Student: The target is the S1 motif domain-containing protein from Photinus pyralis: MDFNRILNKINAAGIGKERKLLKVHEMEVGKVYEIEKFKSIFNAYGRGIVCELTDHVAFFLPQRMAREINDETITQFNKLKMGVVLKQDIIDEGLPQIQLVPIETND

The starting nanobody, numbered sequentially, is: DVQLVESGGGLVQAGGSLGLSCAASGTLLKYNLMGWYRQAPGKQREMVATSGSGGRITYADSAKGRFTISRDNAKNTVYLQMNSLKPEDTAVYYCNYFQFDPSILAGNYWGQGTQVTVSS

Computed backbone of the complex, before any changes:
């Protein structure tokens, strides 16, 4: 099953209606994308984590990251102002380096 | 490894006030969320107020206008000022400390709880 079919399945499960999906290759290296909400979802490939970004965009965490972040941690992340950033396009045989980072706010 | 020291609970008459404090110590990370939760007999634990290291504050509807959360970052201490207390506020109050590092080191810690009893 290709990546686009997996994303369409996740959208059919009701994540962020009308949200455009941001793919890793579309990310600007070093740019912090603000996350409005983290959601865990379940699909045919198991548990995943969706980051609902600003401007009606969604980003799916790599499965290797999702396995390390339980629902309790998601609850706490949702009480913070968080962002996702691409640190390097490719490391160690083609895997991108994605990080979750805090964002300071000037409320 | 993080330790939490809670204080300030007790018995108070309805309409009265109490201040709670919780000091975190140990291996502390810059990015954290400190908060107060409570659990009354026969009820689920519920959030009362949280304060993030980045300045974001959240209150439960039941606390708005009566309770004030504040923090002293230099002392790694969070405070909850509770005014206009009602018998419905009777509960065990728990300090919660969540911290993380962008390198995916995260920890979630709970205090032992302090009893707040509001007599009618």
């Amino acid at each position: 099953m290709d990546f686009n079919r997996i994303l369409n399945k996740i959208n059919a499960a009701g994540i962020g209606k009308e949200r455009k999906l941001l793919k890793v290759h579309e990310m600007e290296v070093g740019k912090v994308y603000e996350i409005e909400k983290f959601k865990s979802i379940f699909n045919a490939y198991g548990r995943g984590i969706v980051c609902e970004l600003t401007d009606h965009v969604a980003f799916f965490l790599p499965q290797r990251m999702a396995r390390e972040i339980n629902d309790e941690t998601i609850t706490q992340f949702n009480k913070l102002k968080m962002g996702v950033v691409l640190k390097q396009d490719i490391i160690d045989e083609g895997l991108p380096q994605i990080q979750l980072v805090p964002i300071e706010t000037n409320d | 490894d993080v330790q939490l020291v809670e204080s300030g609970g007790g018995l108070v008459q309805a309409g009265g006030s109490l201040g709670l404090s919780c000091a975190a110590s140990g291996t502390l990370l810059k990015y954290n969320l400190m908060g107060w939760y409570r659990q009354a007999p026969g009820k689920q634990r519920e959030m009362v107020a949280t304060s993030g290291s980045g300045g974001r504050i959240t209150y439960a509807d039941s606390a708005k206008g009566r309770f004030t959360i504040s923090r002293d970052n230099a002392k790694n201490t969070v405070y909850l000022q509770m005014n206009s207390l009602k018998p419905e506020d009777t509960a065990v109050y728990y300090c919660n400390y969540f911290q993380f590092d962008p390198s995916i080191l995260a920890g979630n810690y709970w205090g032992q709880g302090t009893q707040v009893t509001v007599s009618s």

Tutor: Every structure and outcome here is a computed prediction, with no laboratory measurement behind it.

Student: What does the first swap, F98L, do?

Tutor: It brings a large predicted loss. The binder's Phe98, in CDR3, lies against the target's helical Thr73, Gln76 and Phe77. With leucine, no reliable complex emerges, suggesting that this patch needs the broad aromatic ring.

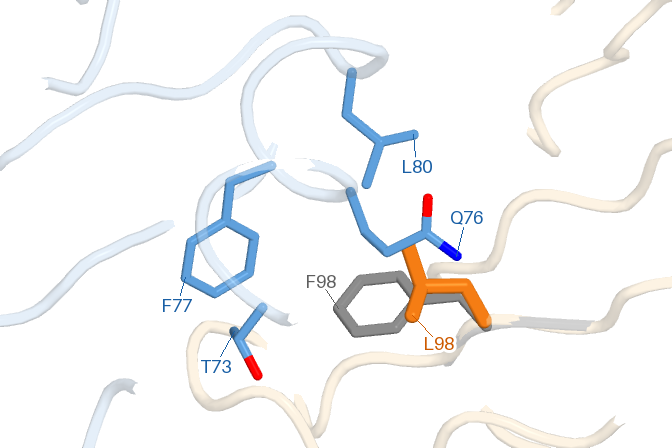
F98L overlaid on the earlier pose near target Thr73, Gln76 and Phe77, with old side chains gray, new orange and the target blue. Here and below, any dashes link polar atoms that lie close in one sampled model; the text goes by what most predictions agree on, which may be fewer bonds.

Student: How about R56N in CDR2 with A106T in CDR3?

Tutor: That is a far better predicted binder, and becomes the working design. Arg56 only grazed target residues 78 to 80, whereas Asn56 hydrogen-bonds to the target's Lys79 backbone and meets Leu80 and Lys81. Removing a positive charge near those lysines may help. Thr106 newly brushes target Thr73, though, so neither swap can claim the credit alone.

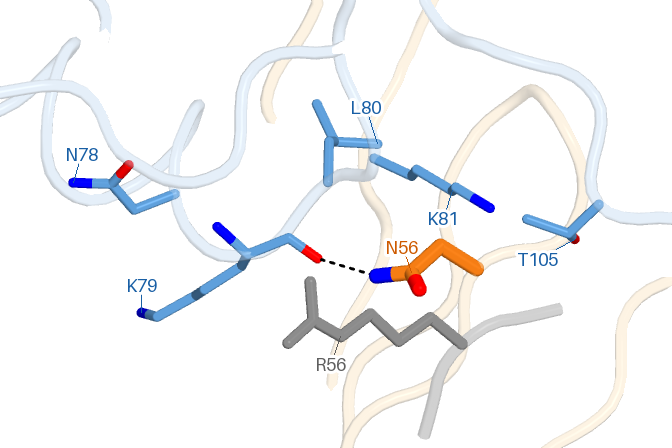
R56N beside target Lys79, Leu80 and Lys81.

Student: Next, Y31S with G54L?

Tutor: The pair underperforms badly in silico, with no dependable pose. Tyr31 in CDR1 rested on the target's Pro102, while Gly54 in CDR2 used its backbone to hydrogen-bond with target Thr105. Losing the ring or crowding that backbone could each be responsible.

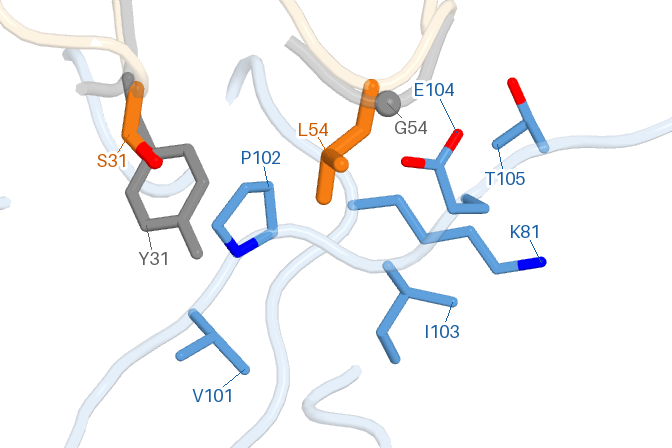
Y31S and G54L overlaid on the earlier pose near target Pro102 and Thr105.

Student: And G55D with P102F?

Tutor: A predicted loss. Asp55 gains a hydrogen bond to target Thr105, but the bonds from the binder's Gly54 to Thr105 and Asn56 to Lys79 disappear. In CDR3, the binder's own Pro102 touched target Gln99 and Val101; phenylalanine keeps only Gln99, although neighboring Ser103 now reaches target Leu100. The new contacts apparently cannot repay the lost ones.

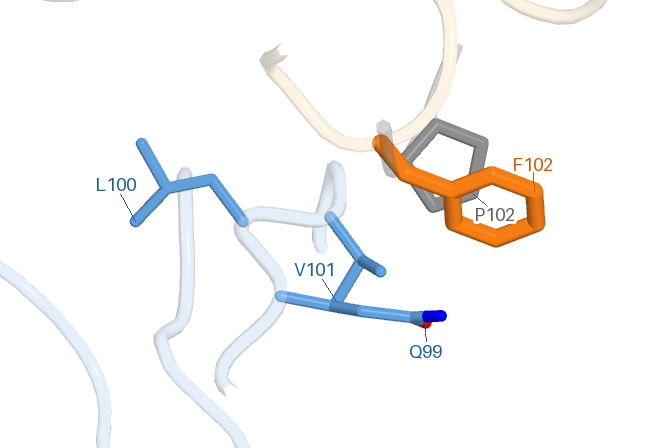
P102F beside target Gln99, Leu100 and Val101.

Student: What happens with S53L and P102T?

Tutor: This is a much poorer predicted binder. Leu53 touches the target's Pro102 just as serine did, but Thr102 loses hold of the target's Gln99 and Val101 strand. The binder's Asn108 also drops its bond to target Gln76. Proline's rigidity may have helped position CDR3.

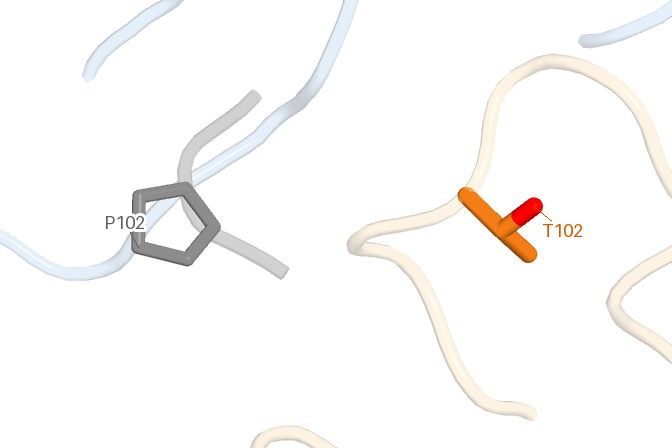
P102T, with the old binder overlaid on the new pose and no target residue close enough to draw.

Student: What about N56Q with N108D?

Tutor: The predicted loss is large, and no convincing complex forms. Asn108 hydrogen-bonded to target Glu72 and Gln76; aspartate lacks its donor group and could repel Glu72. The longer Gln56 might also miss the target's Lys79 backbone.

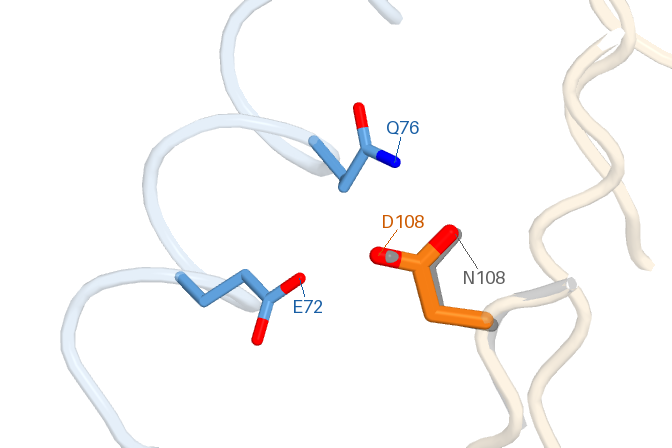
N108D overlaid on the earlier pose beside target Glu72 and Gln76.

Student: Suppose arginine returns, as N56R with P102L?

Tutor: That underperforms in silico. Arg56 bonds to the backbone of target Leu80 instead of Lys79. Leu102 retains target Val101 but not Gln99, and the binder's Ile104 leaves target Met65 and Glu68. A looser CDR3 could explain it, as could the restored charge.

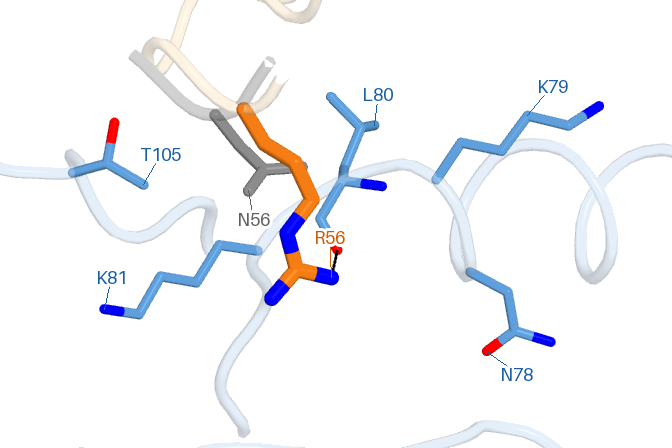
N56R beside target Lys79, Leu80 and Lys81.

Student: What does N32D do by itself in CDR1?

Tutor: It gives a predicted gain and joins the working design. Both asparagine and aspartate merely skim target Leu80, so the contacts offer no explanation. A negative charge might complement the target's Lys79 and Lys81 from a distance, but that is conjecture.

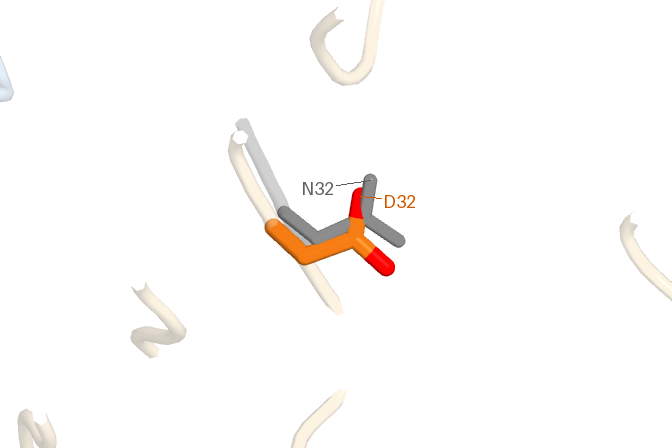
N32D, with no target residue close enough to draw.

Student: Then D32E with G54L?

Tutor: The result is a poorer predicted binder. Glu32 keeps the charge but makes no lasting contact. Leu54 reaches target Pro102, Ile103 and Glu104, and the binder's Pro102 picks up target Val101. However, the bonding to target Thr105 is only partly preserved, and the binder's Ser53 loses target Pro102. Bulk at 54 may displace the loop.

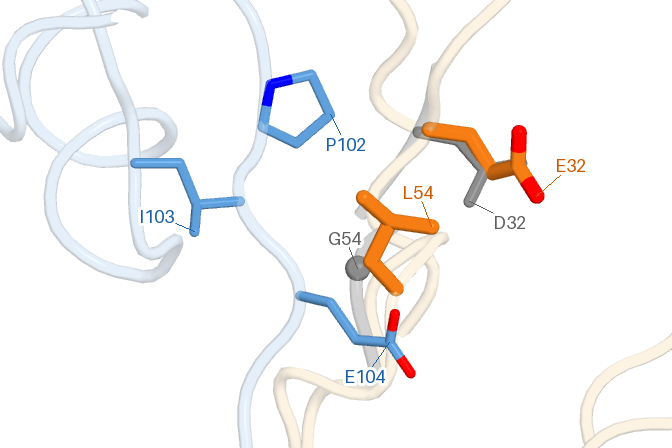
G54L and D32E, with target Pro102, Ile103 and Glu104.

Student: How does N56D with I104T fare?

Tutor: It underperforms severely in silico, leaving the pose uncertain. Asn56 by now only grazes target Lys79 and Thr105, but Ile104 nestles among target Met65, Glu68, Ile69 and Leu100. Smaller, polar threonine probably suits that mostly greasy patch poorly, though Asp56 may contribute.

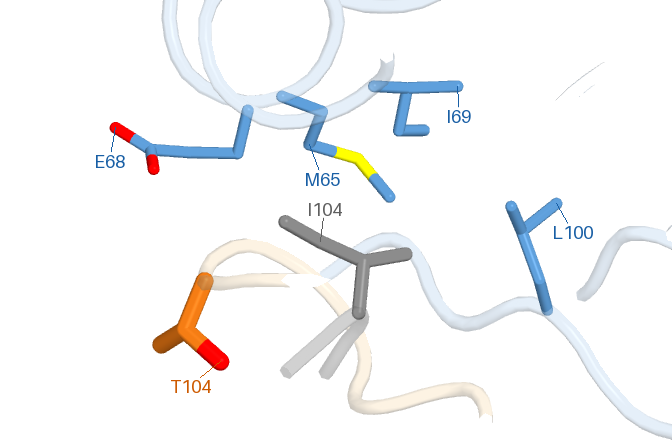
I104T overlaid on the earlier pose among target Met65, Glu68, Ile69 and Leu100.

Student: And G55A with F100V?

Tutor: A large predicted loss, without a trustworthy pose. The binder's Phe100 spanned the target's hydrophobic Phe77, Leu80, Met82 and Pro102, which valine is probably too short to do. Alanine could also disturb the backbone bond from Gly55 to target Thr105.

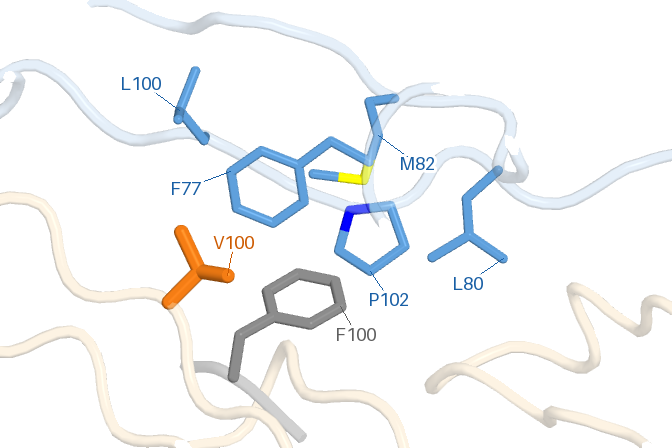
F100V with target Phe77, Leu80, Met82 and Pro102.

Student: What comes of N96I with D101G?

Tutor: They make a far poorer predicted binder, with no settled placement on the target. Isoleucine cannot reproduce Asn96's hydrogen bond to target Gln76. Asp101 hardly touched target Leu100, but glycine there might make CDR3 floppier.

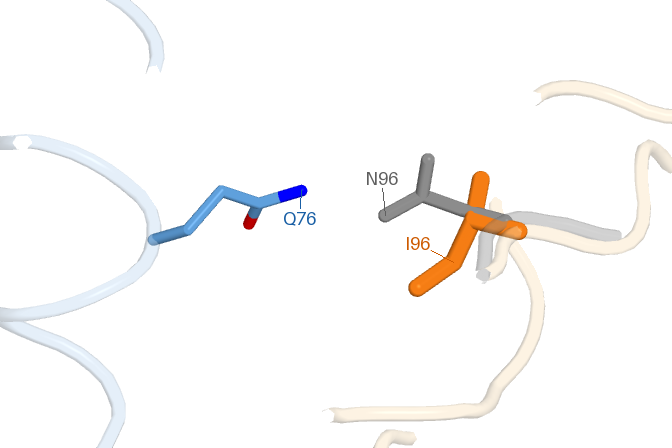
N96I overlaid on the earlier pose beside target Gln76.

Student: Back in CDR1, Y31D with D32R?

Tutor: Here the predicted loss is large, and the pose is unreliable. Aspartate removes the ring that lay on target Pro102, while Arg32, at a position that skimmed target Leu80, reverses the charge introduced by N32D. Either could hurt.

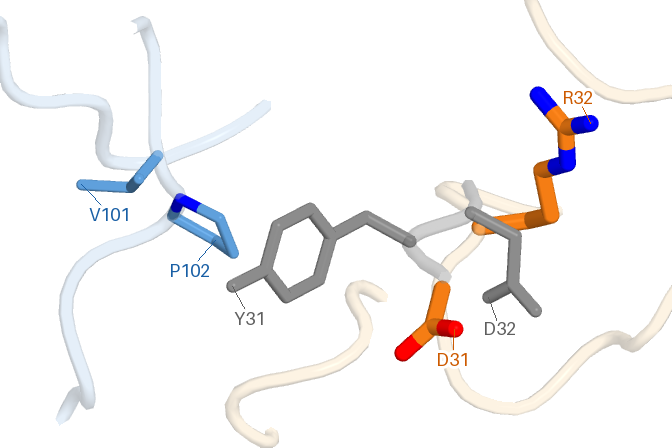
Y31D and D32R overlaid on the earlier pose, with target Val101 and Pro102.

Student: What about L33N alone?

Tutor: It underperforms heavily in silico. Leu33, in CDR1, fitted against target Gln76, Lys79 and Leu80. Asparagine keeps Leu80 and hydrogen-bonds to Gln76, but gives up Lys79. Elsewhere, the binder's Ser53 leaves target Pro102, its Pro102 loses a backbone bond with target Leu100, and its Asn108 releases Gln76. Nonpolar packing here seems worth more than a new hydrogen bond.

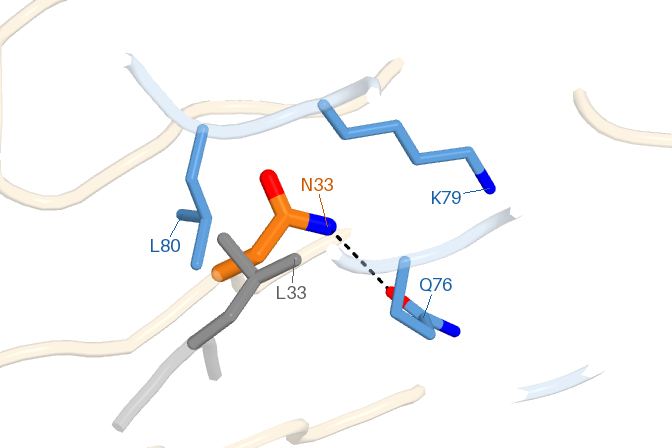
L33N beside target Gln76, Lys79 and Leu80.

Student: And Y31F with G54T?

Tutor: That is a much poorer predicted binder. Phe31 still covers target Pro102. Thr54 touches target Pro102 and Glu104 but forfeits the backbone bonds to Thr105, and the binder's Ser53 again loses its contact. This points toward the glycine, though tyrosine's hydroxyl could matter too.

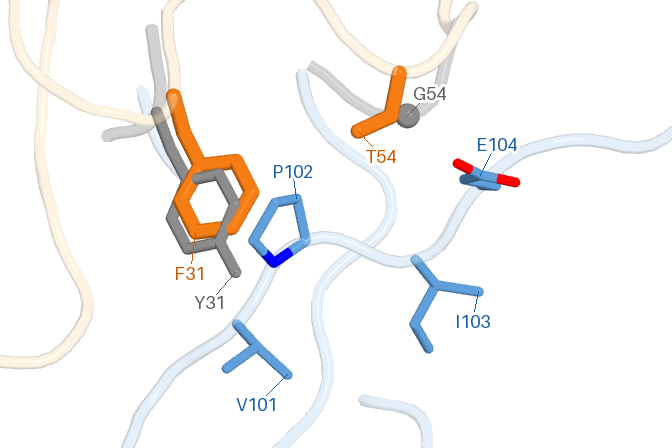
G54T and Y31F near target Val101, Pro102 and Glu104.

Student: How do N56A and T58N do in CDR2?

Tutor: Together they outperform the working design in silico, and both are kept. Ala56 sits against target Leu80, replacing asparagine's glancing contacts. Asn58 hydrogen-bonds to the target's Lys79 backbone, where threonine had no stable contact. The binder's Pro102 gains target Val101, although its Asn108 loses Gln76. Plausibly, 58 takes over the bond that 56 once supplied.

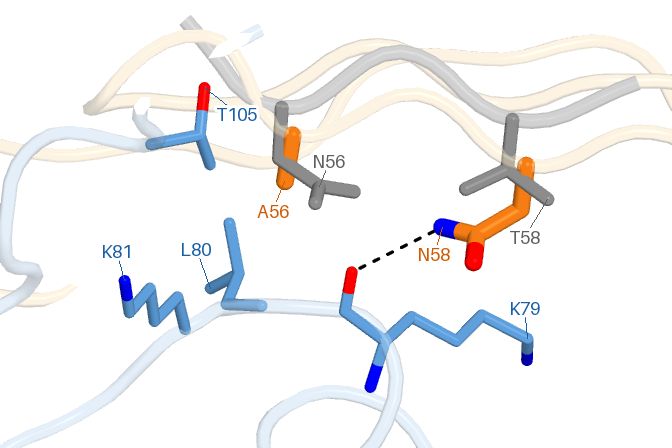
N56A and T58N beside target Lys79, Leu80 and Lys81.

Student: Which design is best overall?

Tutor: The one from that round, carrying N32D, R56A, T58N and A106T relative to the start. It is a far better predicted binder than the original, with a confidently modelled interface: DVQLVESGGGLVQAGGSLGLSCAASGTLLKYDLMGWYRQAPGKQREMVATSGSGGAINYADSAKGRFTISRDNAKNTVYLQMNSLKPEDTAVYYCNYFQFDPSILTGNYWGQGTQVTVSS

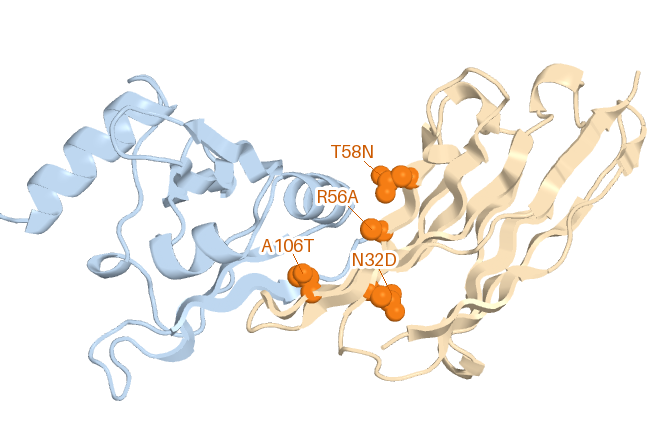
The final complex, target pale blue and binder pale orange, with side chains that differ from the start as orange spheres.

Student: So what does this target want from a binder?

Tutor: The predictions favor a hydrophobic center: the binder's Phe98 and Phe100 over the target's Phe77 region, and Leu33 against target Leu80. Single swaps support positions 98 and 33; most other preferences are inferred from pairs. Tyr31's ring covers target Pro102, the binder's Pro102 follows the Gln99 and Val101 strand, and Ile104 meets target Met65, Ile69 and Leu100.

Around that center, they favor hydrogen bonds from Asn96 to target Gln76, Asn108 to Glu72, Asn58 and framework Tyr37 to Lys79, and Gly54's backbone to Thr105, along with aspartate at 32 and a small, neutral residue at 56. They argue against shrinking the aromatic rings, making 33 or 104 polar, replacing the binder's Pro102, adding bulk at 54, or putting a negative charge opposite target Glu72.